# Mutating an antibody Fv against inorganic pyrophosphatase

The target is a bacterial inorganic pyrophosphatase: MEYNPQFWQALDQLLARSALVIDRPKGSSHPRFPEMVYPLDYGYLENTASMDGEGVDVWVGTAQPPALDGLLWVVDLPKGDVEVKLLYGCTPQERELAFQFQNRPPYLLAQLALRPVAPLEKS

The starting Fv, numbered sequentially along each chain: VH: QVQLKESGPGLVAPSQSLSITCTVSGFSLTIYSVHWVRQPPGKGLEWLGVIARSSVAYYNSALMSRVSISKDNSKSQVFLKMKSLQTDDTAMYYCARNDYDGITGDHIIDYWGQGTSVTVSS VL: QAVVTQESALTTSPGETVTLTCRSSTGAIPGGGYVNWVQEKPDHLFTGLIGGTSYRIPGVPARFSGSLIGDKAALTITGAQTEDEAIYFCALRYDNTWVFGGGTKLTVL

Here is the predicted structure of the unmutated complex.
Amino acid sequence: MEYNPQFWQALDQLLARSALVIDRPKGSSHPRFPEMVYPLDYGYLENTASMDGEGVDVWVGTAQPPALDGLLWVVDLPKGDVEVKLLYGCTPQERELAFQFQNRPPYLLAQLALRPVAPLEKS
Amino acid sequence: QVQLKESGPGLVAPSQSLSITCTVSGFSLTIYSVHWVRQPPGKGLEWLGVIARSSVAYYNSALMSRVSISKDNSKSQVFLKMKSLQTDDTAMYYCARNDYDGITGDHIIDYWGQGTSVTVSS
Amino acid sequence: QAVVTQESALTTSPGETVTLTCRSSTGAIPGGGYVNWVQEKPDHLFTGLIGGTSYRIPGVPARFSGSLIGDKAALTITGAQTEDEAIYFCALRYDNTWVFGGGTKLTVL
């Protein structure tokens, strides 16, 4: 169950041409729900648009060098919409933290889609 | 302290263009979006458009051929430009802050400027 | 092209509960955060009250609440005060654009 390589390459181009702005640093509290503490840096891509009219949202992890690791699909049942959140520079543990933060049944349902990693000598 | 302040020309002749500047303080235009709204004398509010924090703008479809919204994040300024003004464009013009939440997708219109009066005289 | 309709005027008394409504010409207002409420006081003093349909903006008195009732959005003032005499606008989001209702003049006698 894999997305085609051209899809991921298009997202790479979007990331490369857009400034990434962090508006919720790791460890900050959500301004409306103080118990929700951001497990990673969270931000958006300048000059892009998503379904709610704002820039494409991005979770930013600590992996170096950073790369687009995948995405989260989020279904918002009260709104009746679906959004994509990008996972950039996220370790496997960090991807799971972002998923758990976004997946809040029964109202917000997230699905993680991972980018295939090219085989390397294991490194 | 959050503030928005509109500054415009006051009087404009028919068929000319309007430029209004919204100067903001106490928040960053890279985090918050800004709406433009007007109120003709004795009437209700008409939404003109919004510039998202990502710098993408959306417009009232009835006006989109005449309205342009832009911003300069480093100067904390949002600009409304409107062309081909007529007397029925006479109104108070406001900018208002939009607090967008990327987790819930909610748009919260919270702080408003005091408005600036624009009269289009025939 | 959507039209947003509000009561033109309502009268209440101090201490009473009053509900203002907001209706979309396109049908029932969906769940989620498509609704904002804004208060206008003299002289052209606009203040956000409710966003995201039910989120009370910080600093707004707890007597104000937002909800969906049936097909409409509602602003409820529980225990109205004389200073609540104002004009109240709802704003509805349609895709990435917004439409304001005509406003409700609330009189508190």

All structures are predictions, and every effect on binding is computed from them rather than measured.

## The heavy-chain loops and their neighbors

What does heavy T104→E/D106→Y do in CDR-H3? Predicted affinity falls, so the starting Fv remains the parent sequence, the best design so far. Heavy T104 hydrogen-bonds to target R32, and heavy D106 forms a salt bridge with it. The new glutamate pairs with target R104 instead, and the tyrosine rests against target K79. Heavy D99 takes up a bridge to R32, but perhaps compensates poorly for the original arrangement.

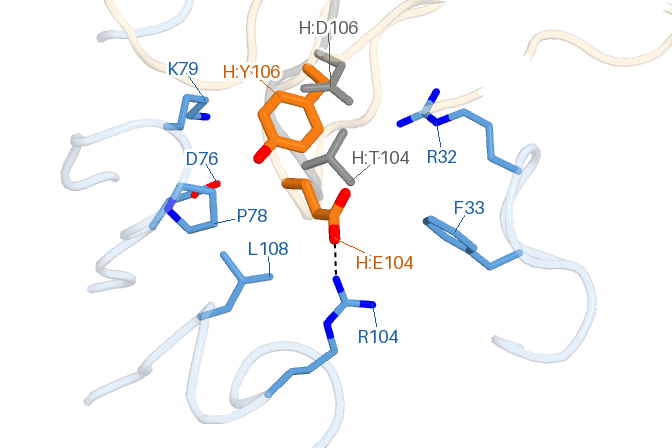
Heavy T104→E/D106→Y near target R32, K79 and R104, with old side chains gray, new ones orange and target residues blue. Here and below, any dashes link polar atoms that lie close in one sampled model; a bond that most other predictions lack is treated as absent in the text.

How does heavy R53→S/I108→K, in CDR-H2 and CDR-H3, compare? This variant underperforms in silico and is dropped. Heavy R53 forms salt bridges with target D23, E54 and D57 and lies against target Y44. Serine can hydrogen-bond here but cannot balance that acidic cluster, a likely cost. Heavy I108 only grazes target R32, and the lysine finds no lasting partner.

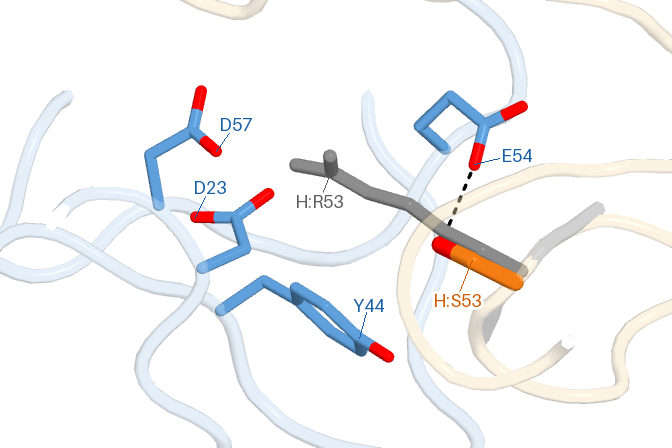
Heavy R53→S among target D23, Y44, E54 and D57.

What follows from heavy Y58→F/light Y55→K, in CDR-H2 and CDR-L2? The result is a poorer predicted binder, and the parent sequence stands. Phenylalanine still covers target G53 but lacks the hydroxyl that bonded to its backbone. Light Y55 lay against target R32, whereas lysine, itself positive, hardly reaches it. Either loss could be responsible.

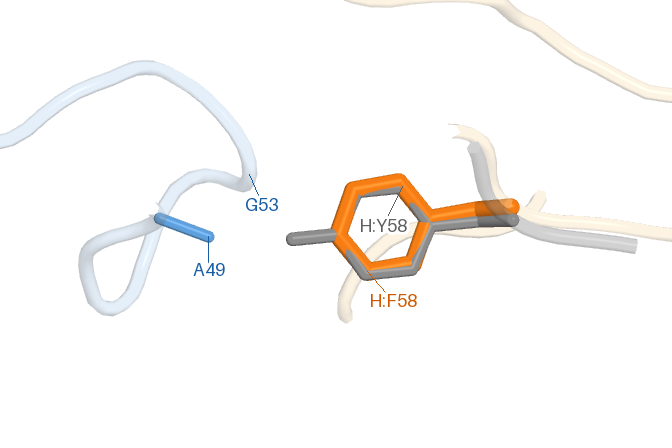
Heavy Y58→F beside target A49 and G53.

What is the effect of heavy G102→K in CDR-H3, joined by light Y55→Q? Predicted affinity drops, and neither mutation is kept. The glycine backbone hydrogen-bonds to target Y42 and K85. Lysine gives up those bonds for salt bridges to target D23 and D57, acids that heavy R53 already serves. Glutamine makes scant contact with target R32, and heavy D106 loses its bridge there. The new charge pairs seem not to repay the disruption.

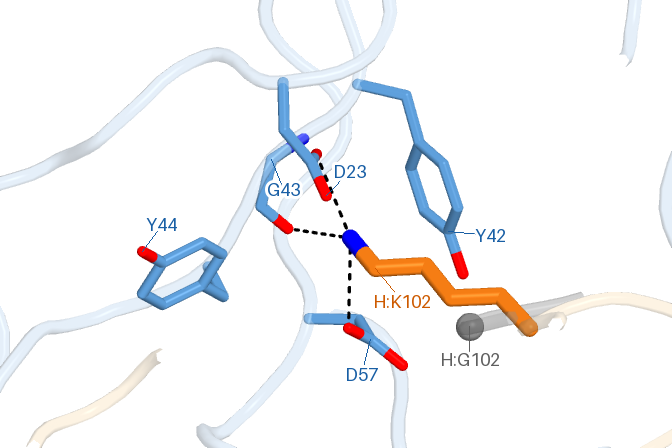
Heavy G102→K with target D23, Y42, G43 and D57.

## The CDR-H3 tip and the light-chain loops

How does the Fv respond to heavy I103→F/light G32→S, in CDR-H3 and CDR-L1? Predicted affinity rises, and this variant becomes the parent sequence. Isoleucine touches target H30, Y38, Y42 and F101. Phenylalanine keeps H30 and F101 and trades the tyrosines for target M36, Q102 and L108, a largely nonpolar patch that plausibly suits a broad ring. Light S32 preserves the backbone bond to target P78. Elsewhere, heavy D101 gains a bridge to target R24, and heavy R53 loses its bridge to target D57. Neither mutation is tested alone, so they share the credit.

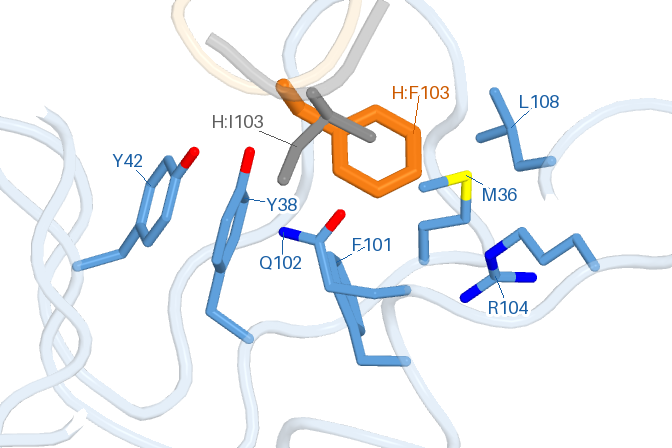
Heavy I103→F among target M36, Y38, Y42, F101, Q102 and L108.

What about light D95→G in CDR-L3? Predicted affinity is essentially unchanged, so the mutation is set aside. Neither aspartate nor glycine makes a stable contact with the target, which fits the lack of effect.

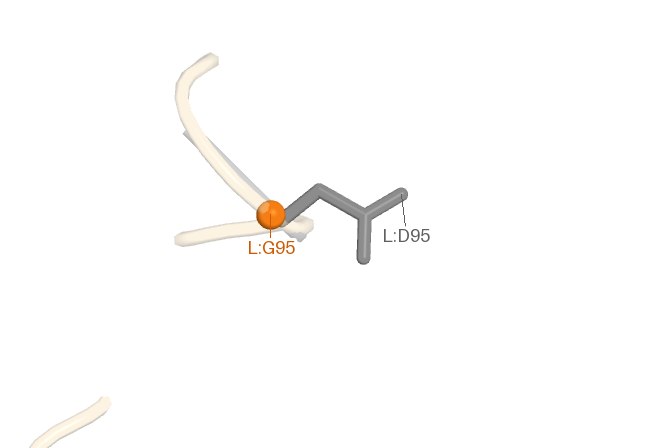
Light D95→G, with no target residue near enough to draw.

And next door, light N96→P? It performs about as well as the parent sequence in silico and is not adopted. Asparagine sits against target G53 and hydrogen-bonds to its backbone. Proline cannot donate that bond and only brushes target D52 and G53, while light D95 moves against D52. The asparagine's bond appears dispensable.

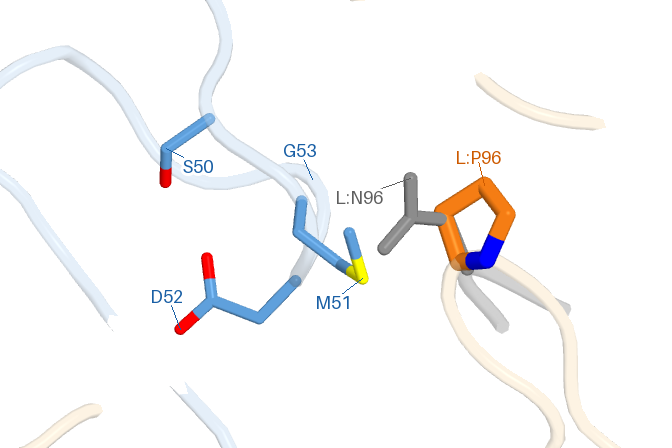
Light N96→P beside target S50, M51, D52 and G53.

## Around target residues 44 to 55

What happens with heavy S54→F/G105→S, in CDR-H2 and CDR-H3? The variant underperforms badly in silico and is discarded. Heavy S54 nestles against target Y44 and hydrogen-bonds to the backbone of target N47 and T48, while heavy G105 skims target D52 and K79. The mutant cannot be placed reliably on the target, so its contacts are unknown. A ring crowding the serine's niche is one possibility, but the glycine substitution may also matter.

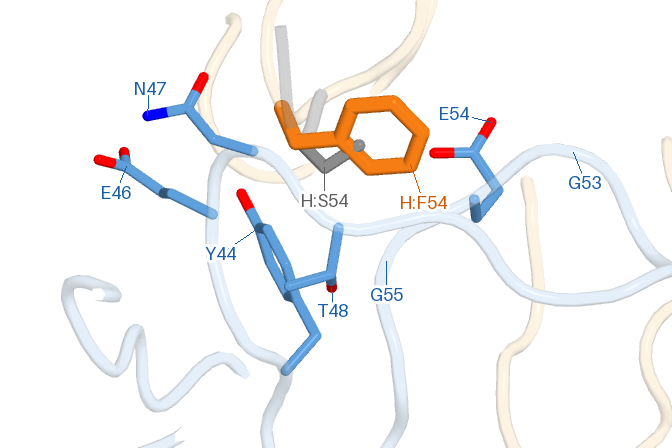
Heavy S54→F near target Y44, E46, N47 and T48.

Where does heavy Y100→I in CDR-H3 lead? To a poorer predicted binder, which is not kept. Tyrosine hydrogen-bonds to target D52 and lies across D52 and E54. Isoleucine retains only the E54 contact, and heavy S33 loses its bond to that residue. Although light R93 moves in on D52, this acidic surface seems better matched by a ring with a polar tip.

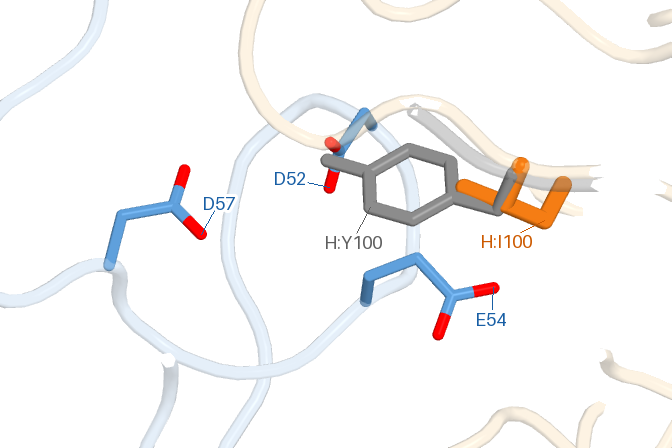
Heavy Y100→I with target D52, E54 and D57.

How does heavy Y58→H fare in CDR-H2? It outperforms the parent sequence in silico and replaces it. Like tyrosine, and unlike the earlier phenylalanine, histidine both covers target G53 and hydrogen-bonds to its backbone. These direct contacts do not explain the gain. The smaller ring may let neighbors settle, since heavy S54 now touches target E46 and heavy H107 touches target E54.

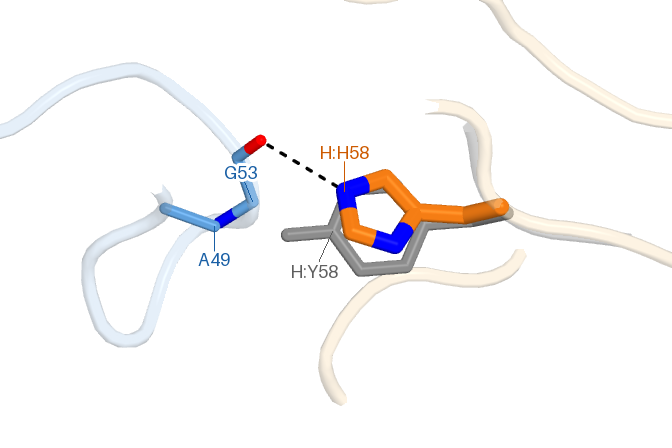
Heavy Y58→H next to target A49 and G53.

What comes of heavy S54→D/G105→N? Predicted affinity falls sharply, and the variant is rejected. Aspartate retains the serine's bonds to target N47 and T48 but puts negative charge near target E54. Asparagine adds hydrogen bonds to target D52, K79 and K85, where glycine made little contact. Repulsion or strain in CDR-H3 could outweigh these additions. Both variants altering this pair of positions do very poorly, without showing which position is more sensitive.

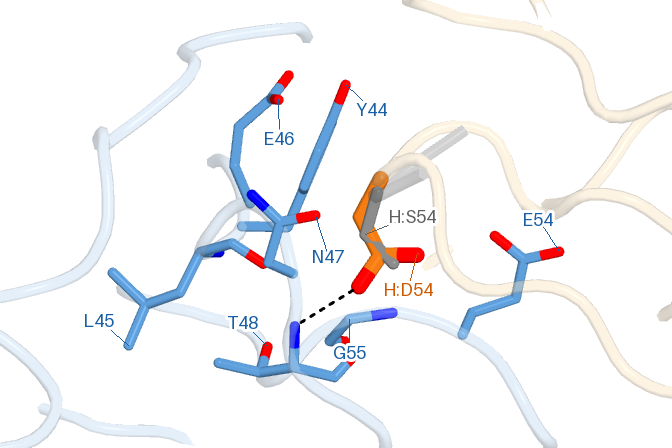
Heavy S54→D near target Y44, N47, T48, E54 and G55.

## Charged surfaces and CDR-L3

What does heavy T104→E do on its own? It gives a much poorer predicted binder and is dropped. In the current parent sequence, threonine contributes a backbone bond to target K79. Glutamate keeps this and adds a salt bridge to target R32, so the contacts do not account for the loss. Both variants carrying it underperform, perhaps because another acid is costly in a loop that already holds several.

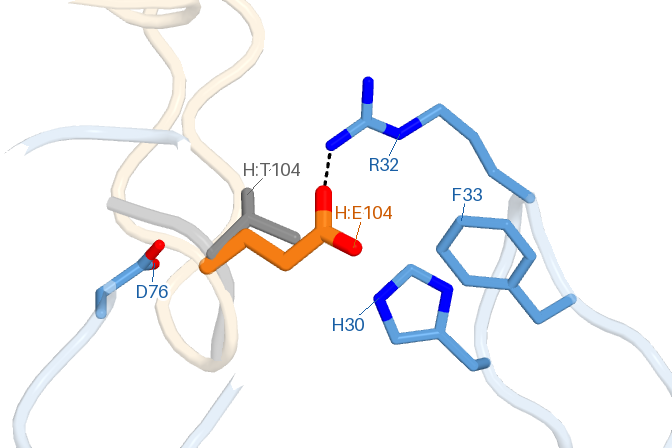
Heavy T104→E with target H30, R32, F33 and D76.

How does heavy R53→E/light N96→R turn out? Predicted affinity falls steeply, leaving the parent sequence in place. The arginine's bridge to target D23 gives way to a glutamate facing the like charges of target D23 and E54. Light R96 shifts its hydrogen bonding from target G53 to the backbone of target A49 and S50. The charge reversal is the likelier culprit, in line with the serine variant, though neither isolates heavy position 53.

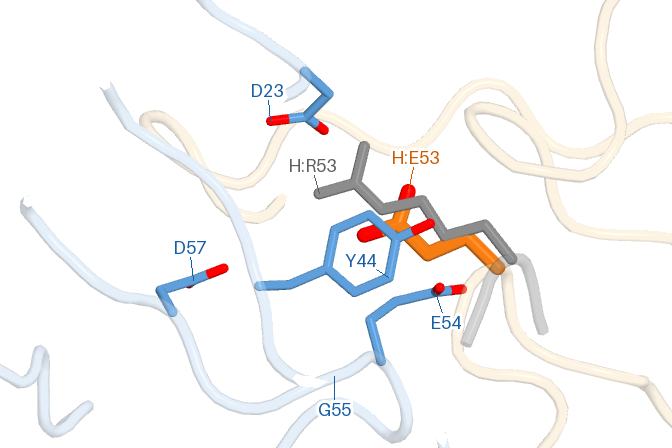
Heavy R53→E among target D23, Y44, E54 and D57.

What happens when light D95→G/N96→P are combined? The variant is a better predicted binder and becomes the parent sequence. The asparagine's bond to target G53 disappears, and both new residues only skim target M51 and D52. Elsewhere, heavy H107 gains a hydrogen bond to target D52, and light S32 gains one to the backbone of target P78. Glycine and proline may reshape CDR-L3 and let other loops seat better. Each was neutral alone, but before heavy H58 arrived, so the gain could depend on the pairing, that background or both.

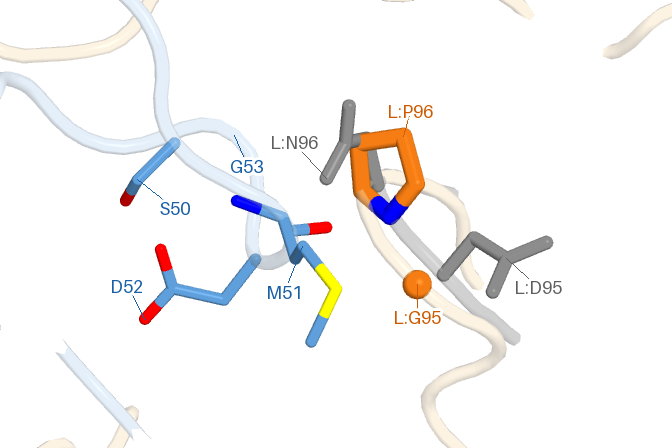
Light D95→G/N96→P beside target S50, M51, D52 and G53.

What is the result of heavy S33→T/D101→E, in CDR-H1 and CDR-H3? Predicted affinity holds level, and the parent sequence is retained. Threonine keeps the serine's hydrogen bond to target E54. Glutamate keeps the bridge to target R24 and the bond to target H30, and also touches target R32. Heavy F103 gains aromatic neighbors, to no evident benefit. Preserving the hydroxyl and the charge seems sufficient.

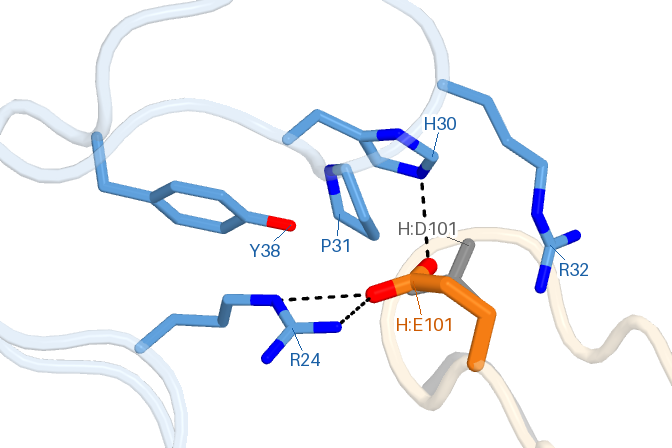
Heavy D101→E with target R24, H30 and R32.

How does heavy F103→W/D106→E compare? It is about as good a predicted binder as the parent sequence and is not carried forward. Tryptophan still meets target M36, F101 and L108, exchanging target H30 and Q102 for F33 and R104. Glutamate maintains the bridge to target R32. The patch appears to accommodate the larger ring without rewarding it.

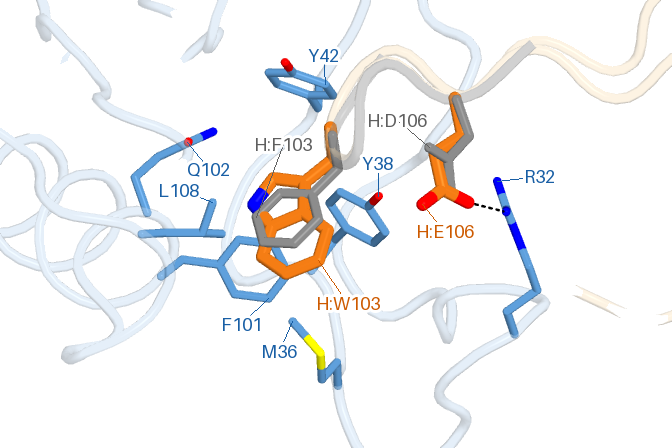
Heavy F103→W/D106→E near target R32, M36, F101 and L108.

## What the predictions favor

The best design carries heavy Y58→H/I103→F and light G32→S/D95→G/N96→P. It is a far better predicted binder than the starting Fv, and its interface is modelled with confidence.

Its sequence: VH: QVQLKESGPGLVAPSQSLSITCTVSGFSLTIYSVHWVRQPPGKGLEWLGVIARSSVAHYNSALMSRVSISKDNSKSQVFLKMKSLQTDDTAMYYCARNDYDGFTGDHIIDYWGQGTSVTVSS VL: QAVVTQESALTTSPGETVTLTCRSSTGAIPGSGYVNWVQEKPDHLFTGLIGGTSYRIPGVPARFSGSLIGDKAALTITGAQTEDEAIYFCALRYGPTWVFGGGTKLTVL

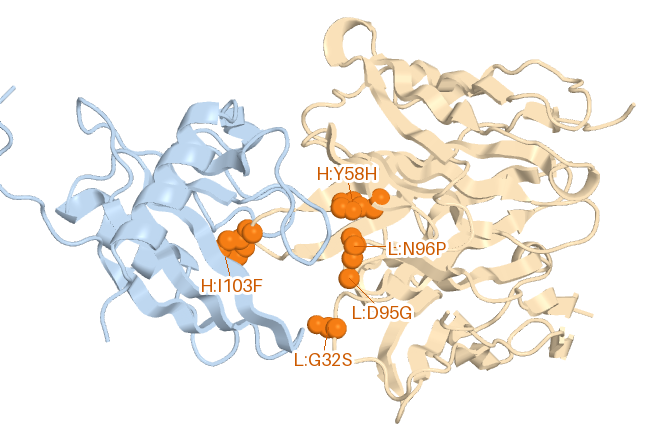
The final complex, with the target pale blue, the binder pale orange and side chains that differ from the start as orange spheres.

On the target's acidic side, the predictions favor arginine at heavy 53 against target D23 and Y44, and a hydroxyl at heavy 33 for target E54. They also favor rings that can hydrogen-bond: tyrosine at heavy 100 and histidine at heavy 107 for target D52, and histidine at heavy 58 for target G53.

Toward the basic side, the best predicted binders keep an acid at heavy 101 for target R24 and another at heavy 106 for target R32, with light Y55 alongside R32. An aromatic at heavy 103, phenylalanine or tryptophan, fits against target M36, F101 and L108. Light S32 and Y34 hold the backbone of target P78 and K79, and glycine with proline at light 95 and 96 is favored despite little direct contact.

The predictions argue against glutamate at heavy 104 and, from paired mutations only, against removing the positive charge at heavy 53 or enlarging heavy S54, G102 and G105. Extra salt bridges and hydrogen bonds do not by themselves raise predicted affinity, as several variants gain them and still underperform.